Engineer: The target is UPF0235 protein emb_1c0171, from Actinomycetota.

Target sequence: MGVVFGVKVTPKARSNGCDGWSGAELAVRVTAAPDRGQANAAVCAVIADALGVPKSSVRVVRGHTSRHKLVEVDGVDEPDLERAFGPRPTPLL

Starting binder: SNGEMARLFRDLDELFGMVEEAMDQADRKVEEARGSEEKERRYRRLFREFSFLMGEIAMILYGRREALTAAVLQSARVRYANLKRALDA

The two are predicted to dock like this:
């Protein structure tokens, strides 16, 4: 049982990190090149570190070759996401 | 029926792919609009709206599959069409 959320990836950044929510997507920077395998692994690692969960709990479930990905995290719930990344914005209408 | 539900999920999955493509398009348009505050603001808003639609569809596809009905699919299609029309304008 886990949560699924969108992630927007900025590859080749100066540092790894999370920059909060942009709409329904968590903004994630990775130093890795836009190579789908390296970028995906780096994204999962950044998210896992931020949530304090094992890397194996985090996986890309859609958008493996896109900067817009879906990520699933096991063992956390919505409050855990809000604690780590801030509250998600709601749609304006 | 199981056949009808399978078709609804296939259609929703297809729509999700279309939303993903629209998000990529909106992201590129934001970058291309650098230097025009009006265009940049418009495309950022459209990207955000597509991302909310993406999140709602994902919750069904990867979580609450029992929530899918023909009416839910049609509502998502209408939202997509309205947003896509604005993106293409």
């Amino acid at each position: 049982m886990g949560v699924v959320f969108g992630v927007k990836v900025t590859p080749k950044a100066r540092s790894n990190g999370c920059d909060g929510w942009s709409g329904a997507e968590l903004a994630v920077r990775v130093t890795a090149a836009p190579d789908r395998g390296q970028a995906n692994a780096a994204v999962c690692a950044v998210i896992a570190d931020a949530l304090g969960v094992p890397k194996s709990s985090v996986r890309v479930v859609r958008g493996h070759t896109s900067r817009h990905k879906l990520v699933e995290v096991d063992g956390v719930d919505e409050p855990d996401l809000e604690r780590a990344f801030g509250p998600r914005p709601t749609p304006l209408l | 029926s199981n056949g009808e539900m399978a078709r609804l999920f296939r259609d929703l999955d297809e729509l999700f792919g279309m939303v993903e493509e629209a998000m990529d398009q909106a992201d590129r348009k934001v970058e291309e609009a650098r230097g025009s505050e009006e265009k940049e603001r418009r495309y950022r808003r459209l990207f955000r709206e597509f991302s909310f639609l993406m999140g709602e569809i994902a919750m069904i596809l990867y979580g609450r599959r029992e929530a899918l009905t023909a009416a839910v699919l049609q509502s998502a299609r209408v939202r997509y069409a309205n947003l896509k029309r604005a993106l293409d304008a």

Analyst: Every structure here is a computed model, and every binding outcome is a prediction rather than a measurement.

Engineer: The first round makes Asp13→Ala and Asp24→Glu in the binder's first helix. Asp13 has a salt bridge and a backbone hydrogen bond with target Arg62, while Asp24 grazes target Ser66 and His68. What happens?

Analyst: Predicted binding is reduced, and no reliable complex emerges. Losing the salt bridge may be responsible, but the two edits can't be separated here.

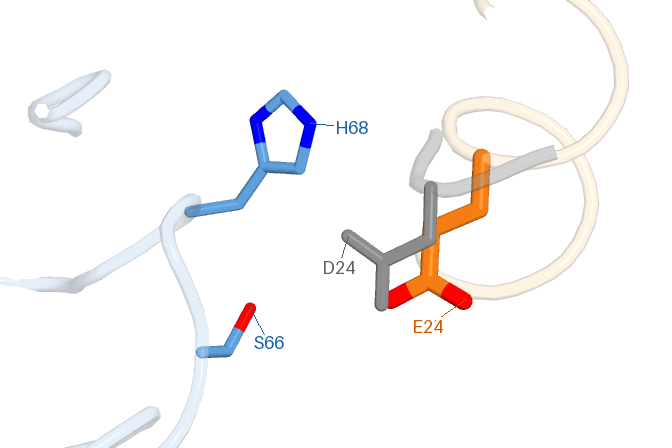
Asp24→Glu, with the old side chain gray, the new one orange, and target Ser66 and His68 blue. These views use one predicted model apiece and draw its polar contacts as dashes; only those that persist from model to model count as bonds in the text.

Engineer: Again from the start, what about Phe16→Glu with Ser51→Asn? Phe16 in helix 1 rests against target Arg62 and Leu70, and Ser51 in helix 2 hydrogen-bonds to the backbone of target Ala24.

Analyst: The pair is expected to hurt, and the binder's placement becomes uncertain. Either a charge at a packing position or a disturbed hydrogen bond could explain it.

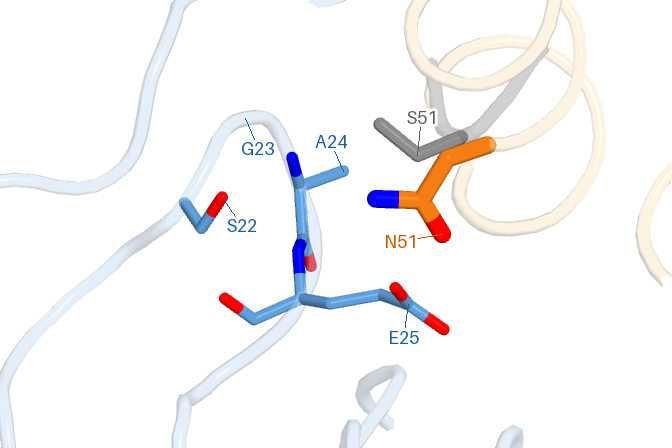
Ser51→Asn beside target Ser22, Gly23, Ala24 and Glu25.

Engineer: Next come Glu56→Ala and Ala58→Val in helix 2. Glu56 has no consistent partner, and Ala58 touches target Leu70.

Analyst: The modelled interaction gets much stronger, making this the best design so far. Val58 reaches target Val4 as well as Leu70. Ala56 meets target Pro91 and Leu93, and binder Ala76 also gains Leu93. Valine probably fills space over the strands while removing glutamate lets the target's nonpolar tail settle, though this round can't divide the credit.

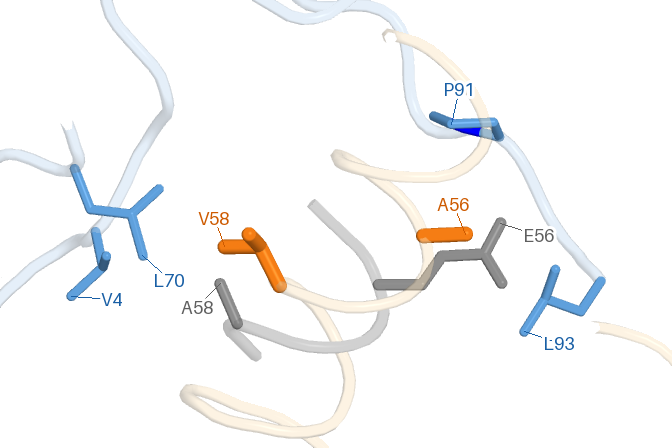
Ala58→Val and Glu56→Ala with target Val4, Leu70, Pro91 and Leu93.

Engineer: Building on that, what does Tyr62→Ile do? This helix 2 tyrosine lies against target Val4 and Leu70.

Analyst: Predicted binding is greatly reduced, with no dependable arrangement of the chains. Isoleucine is hydrophobic, but probably lacks the ring's reach and breadth.

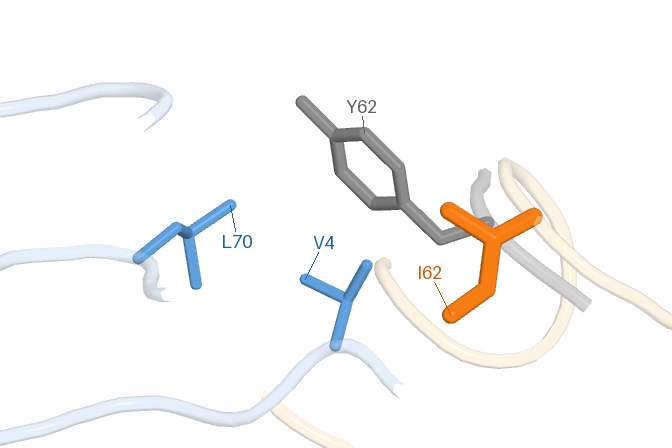
Tyr62→Ile with target Val4 and Leu70.

Engineer: And Phe16→Leu, replacing the ring that touches target Arg62 and Leu70?

Analyst: That is expected to help, and it is kept. Leu16 holds on to Arg62 but gives up Leu70. A smaller nonpolar group may fit more comfortably along the arginine, though the contacts alone don't explain the gain.

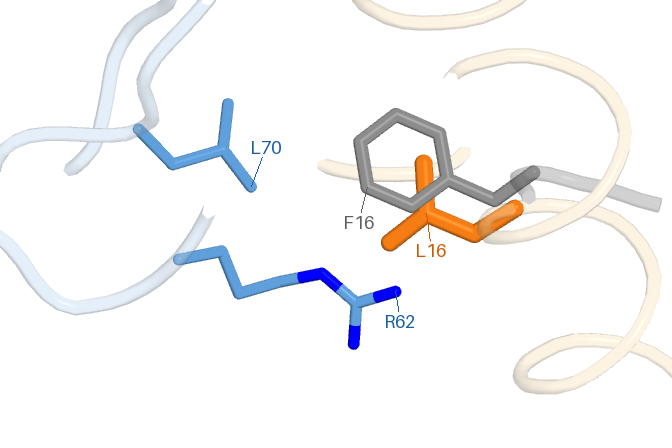
Phe16→Leu with target Arg62 and Leu70.

Engineer: Met23 in helix 1 sits against Glu25 and His68 on the target's strands. How does Met23→Arg fare?

Analyst: The modelled interaction gets much weaker, and the binder can't be placed reliably. Despite the nearby glutamate, the site seems to suit methionine's neutral chain better than a longer, charged one.

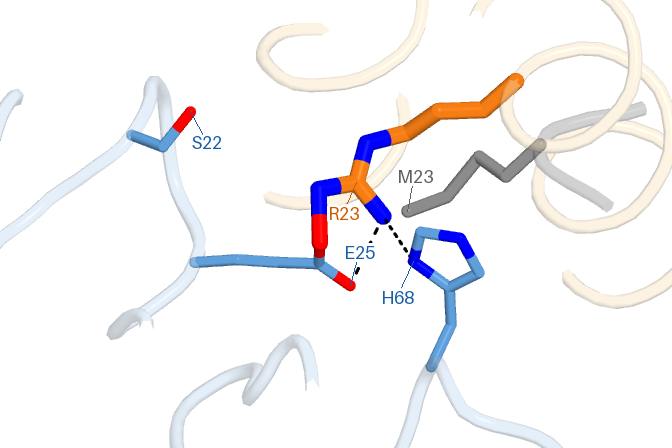
Met23→Arg with target Ser22, Glu25 and His68.

Engineer: What about Met23→His at that same site, together with Asp24→Thr? Asp24 now hydrogen-bonds to target Ser66.

Analyst: Predicted binding falls sharply, again without a trustworthy complex. The threonine may contribute, but both replacements of Met23 are consistent with a need for flexible, nonpolar packing.

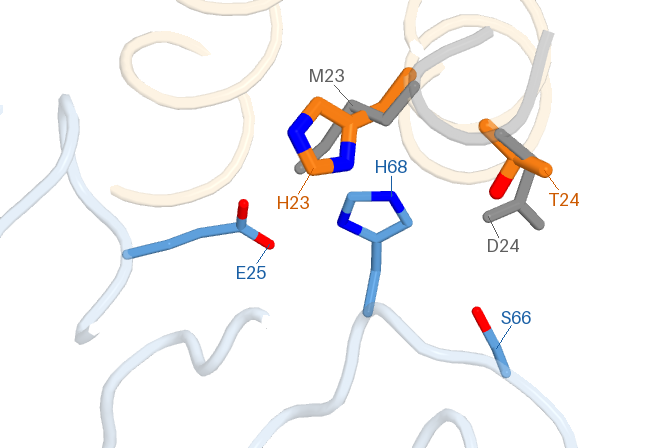
Met23→His and Asp24→Thr with target Glu25, Ser66 and His68.

Engineer: The next round is Arg48→Leu in helix 2, where the arginine only brushes target Gly23.

Analyst: Predicted binding is improved, so the edit carries forward. Leu48 just skims target Ser22 and Gly23, and binder Ala56 adds a contact with target Leu92. These small changes offer no clear explanation.

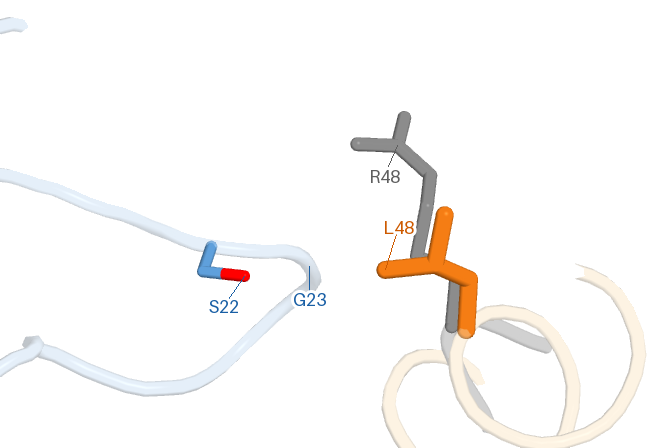
Arg48→Leu with target Ser22 and Gly23.

Engineer: What of Ile60→Ala with Arg79→Lys? Ile60 in helix 2 touches target Leu93, and Arg79 in helix 3 hydrogen-bonds to the backbone of target Leu92.

Analyst: Together they are expected to hurt. Neither new residue keeps a lasting contact. Binder Ala56 loses target Leu92 and binder Tyr62 loses target Leu70, although binder Met54 gains target Gly6. The shorter side chains probably support the tail less well.

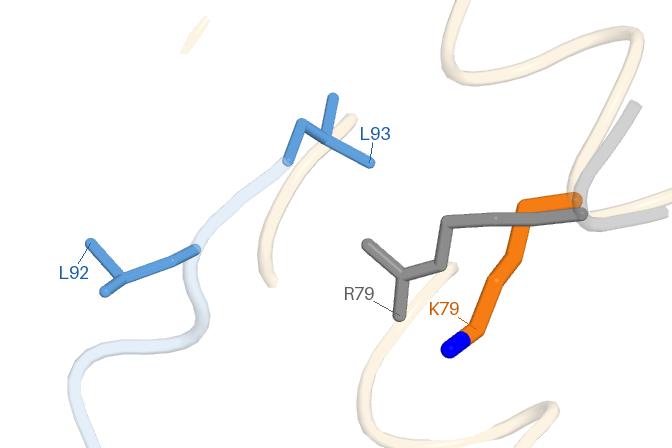
Arg79→Lys with target Leu92 and Leu93.

Engineer: Suppose Ala56→Glu restores the starting residue. Ala56 currently nestles against target Pro91, Leu92 and Leu93.

Analyst: The modelled interaction gets weaker. Glu56 hardly reaches Leu92, binder Phe52 loses target Pro91, and binder Ala76 loses target Leu93. This isolates position 56 and suggests that a larger, charged group displaces the nonpolar tail.

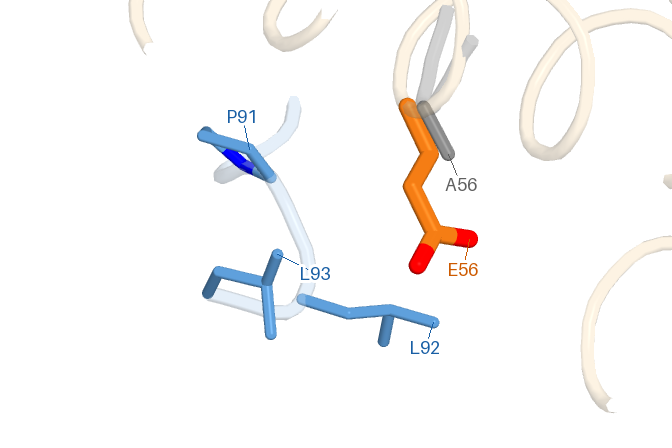
Ala56→Glu with target Pro91, Leu92 and Leu93.

Engineer: And Met54→Phe in helix 2? The methionine now lies against target Ala24 and Glu25.

Analyst: Predicted binding is reduced. Phe54 contacts target Leu70 instead, and binder Val58 loses target Val4. Binder Asp24 gains a hydrogen bond to target His68 and binder Phe47 meets target Lys8, so the rigid ring may be shifting the overall fit.

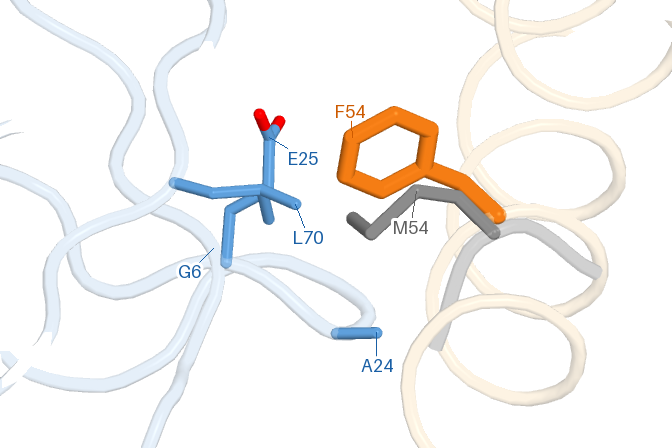
Met54→Phe with target Gly6, Ala24, Glu25 and Leu70.

Engineer: How about Leu16→Gln, where leucine leans on target Arg62?

Analyst: It is expected to hurt badly. Gln16 still touches Arg62 and even hydrogen-bonds to it, and binder Phe47 gains target Lys8, but binder Met54 loses target Ala24 and Glu25. Position 16 appears to prefer a nonpolar group, perhaps because a polar one pays more to shed its water.

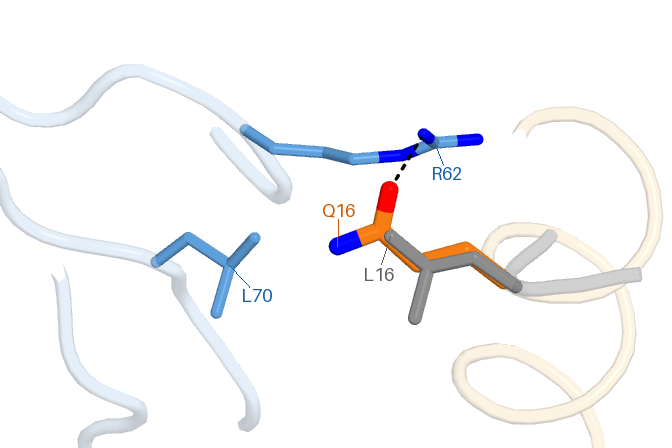
Leu16→Gln with target Arg62 and Leu70.

Engineer: Next are Asp24→Glu and Arg79→Met. The old residues hydrogen-bond to target Ser66 and the backbone of target Leu92, respectively.

Analyst: Predicted binding is essentially unchanged, and neither is kept. Glu24 preserves the Ser66 bond, while Met79 lies against target Leu93. Binder Ala56 and Tyr62 lose target Leu92 and Leu70, respectively. Nonpolar contact with the tail may substitute for arginine's hydrogen bond.

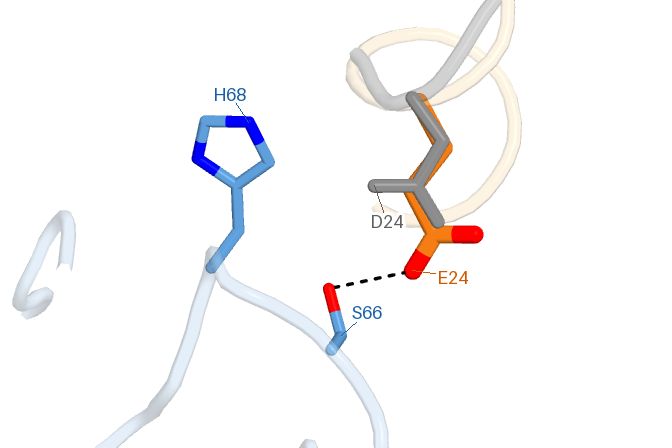
Asp24→Glu with target Ser66 and His68.

Engineer: What does Val58→Trp do, at the position covering target Val4 and Leu70?

Analyst: The modelled interaction gets far weaker. Trp58 spreads over target Gly6, Glu25 and Leu70 but leaves Val4. Some contacts appear elsewhere, yet binder Met23 loses target Glu25 and binder Met54 loses target Ala24. The large ring probably crowds its neighbours.

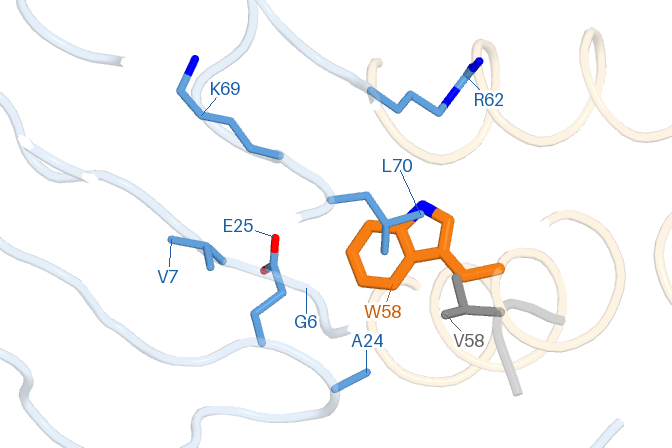
Val58→Trp with target Gly6, Ala24, Glu25 and Leu70 among the surrounding residues.

Engineer: Then Asp24→Pro with Phe47→Gln? Asp24 bonds to target Ser66, and Phe47 in helix 2 rests on target His68.

Analyst: Predicted binding is improved, and both join the best design so far. Pro24 only grazes target His68, and Gln47 scarcely meets target Lys8. However, binder Ser51 gains packing against target Glu25, and binder Met54 against target Gly6. Helix 2 may seat better, but neither edit can take the credit alone.

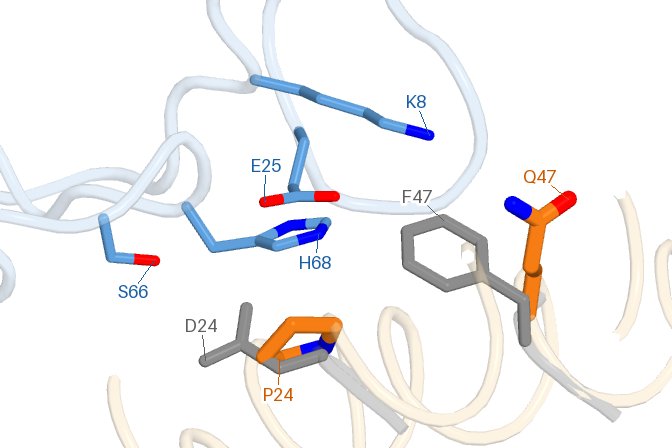
Phe47→Gln and Asp24→Pro with target Lys8, Glu25, Ser66 and His68.

Engineer: What about Ile60→Phe, where isoleucine touches target Leu93?

Analyst: The modelled interaction stays about as strong, so Ile60 remains. Phe60 keeps that contact, though binder Met59 loses target Arg88 and Thr90, and binder Val72 loses target Leu93. Either sizeable hydrophobic residue seems acceptable.

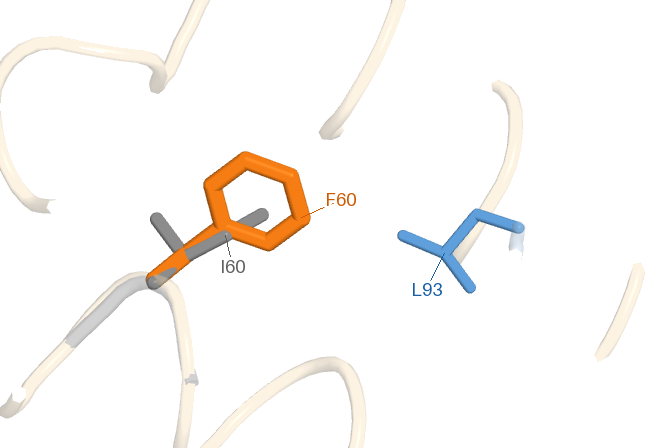
Ile60→Phe with target Leu93.

Engineer: Glu20 in helix 1 forms a salt bridge with target Arg62. What follows from Glu20→Gln?

Analyst: Predicted binding is about the same, and Glu20 stays. Gln20 lies along Arg62 and hydrogen-bonds to it. Binder Asp13 adds a backbone hydrogen bond with that arginine, while binder Ser51 loses target Glu25. The new bonds may offset the lost charge pair.

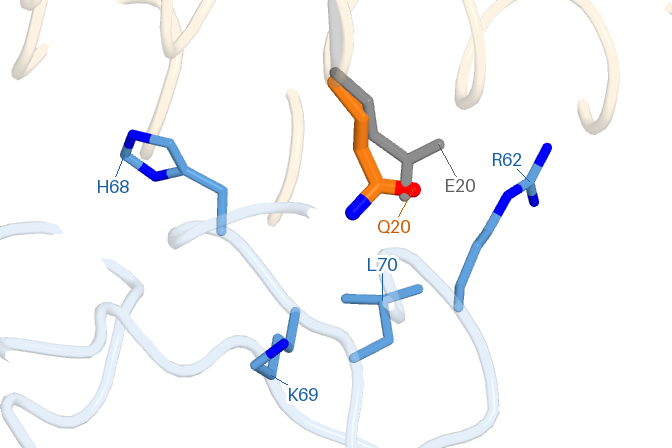
Glu20→Gln with target Arg62, His68, Lys69 and Leu70.

Engineer: And Leu48→Arg, restoring the starting residue? Leucine lightly touches target Ser22 and Gly23.

Analyst: It is expected to make little difference, so Leu48 stays. Arg48 just brushes Gly23. Leucine's earlier advantage apparently depends on the surrounding sequence.

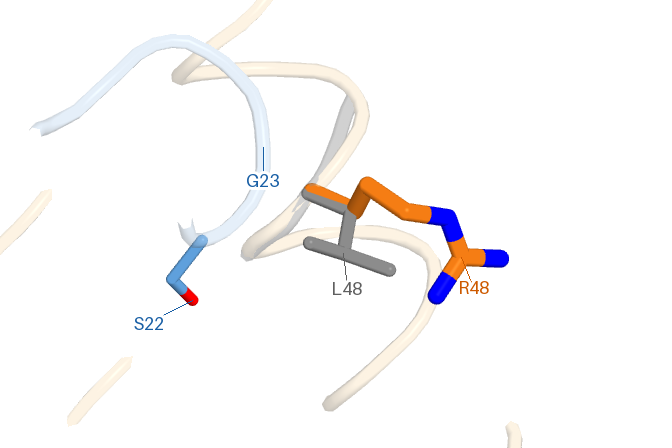
Leu48→Arg with target Ser22 and Gly23.

Engineer: Which design is best overall?

Analyst: The one combining Phe16→Leu, Asp24→Pro, Phe47→Gln, Arg48→Leu, Glu56→Ala and Ala58→Val. Its predicted binding is much improved over the start, and its interface is modelled with confidence.

Final binder: SNGEMARLFRDLDELLGMVEEAMPQADRKVEEARGSEEKERRYRRLQLEFSFLMGAIVMILYGRREALTAAVLQSARVRYANLKRALDA

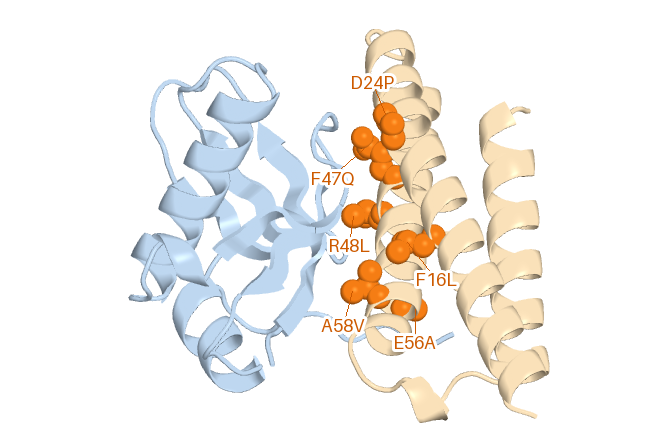
The final complex, with the target pale blue, the binder pale orange, and side chains that differ from the start as orange spheres.

Engineer: What does this target want from a binder?

Analyst: The predictions favor closely fitted, mostly nonpolar side chains over its strands: binder Val58 and Tyr62 on target Val4 and Leu70, and flexible binder Met23 and Met54 around target Glu25. Target Arg62 suits binder Leu16 flanked by Asp13 and either glutamate or glutamine at position 20. The best model also pairs binder Asp27 with target Lys8, and binder Ser51 with the backbone of target Ala24, though neither is varied alone.

For the target's tail, Pro91 to Leu93, they favor a hydrophobic bed on the binder: small Ala56, a sizeable residue at 60, and support from Phe52, Val72 and Ala76. They argue against glutamate at binder position 56, polar replacements at 16 or 23, bulky rings at 54 or 58, and trading Tyr62 for a shorter branched chain.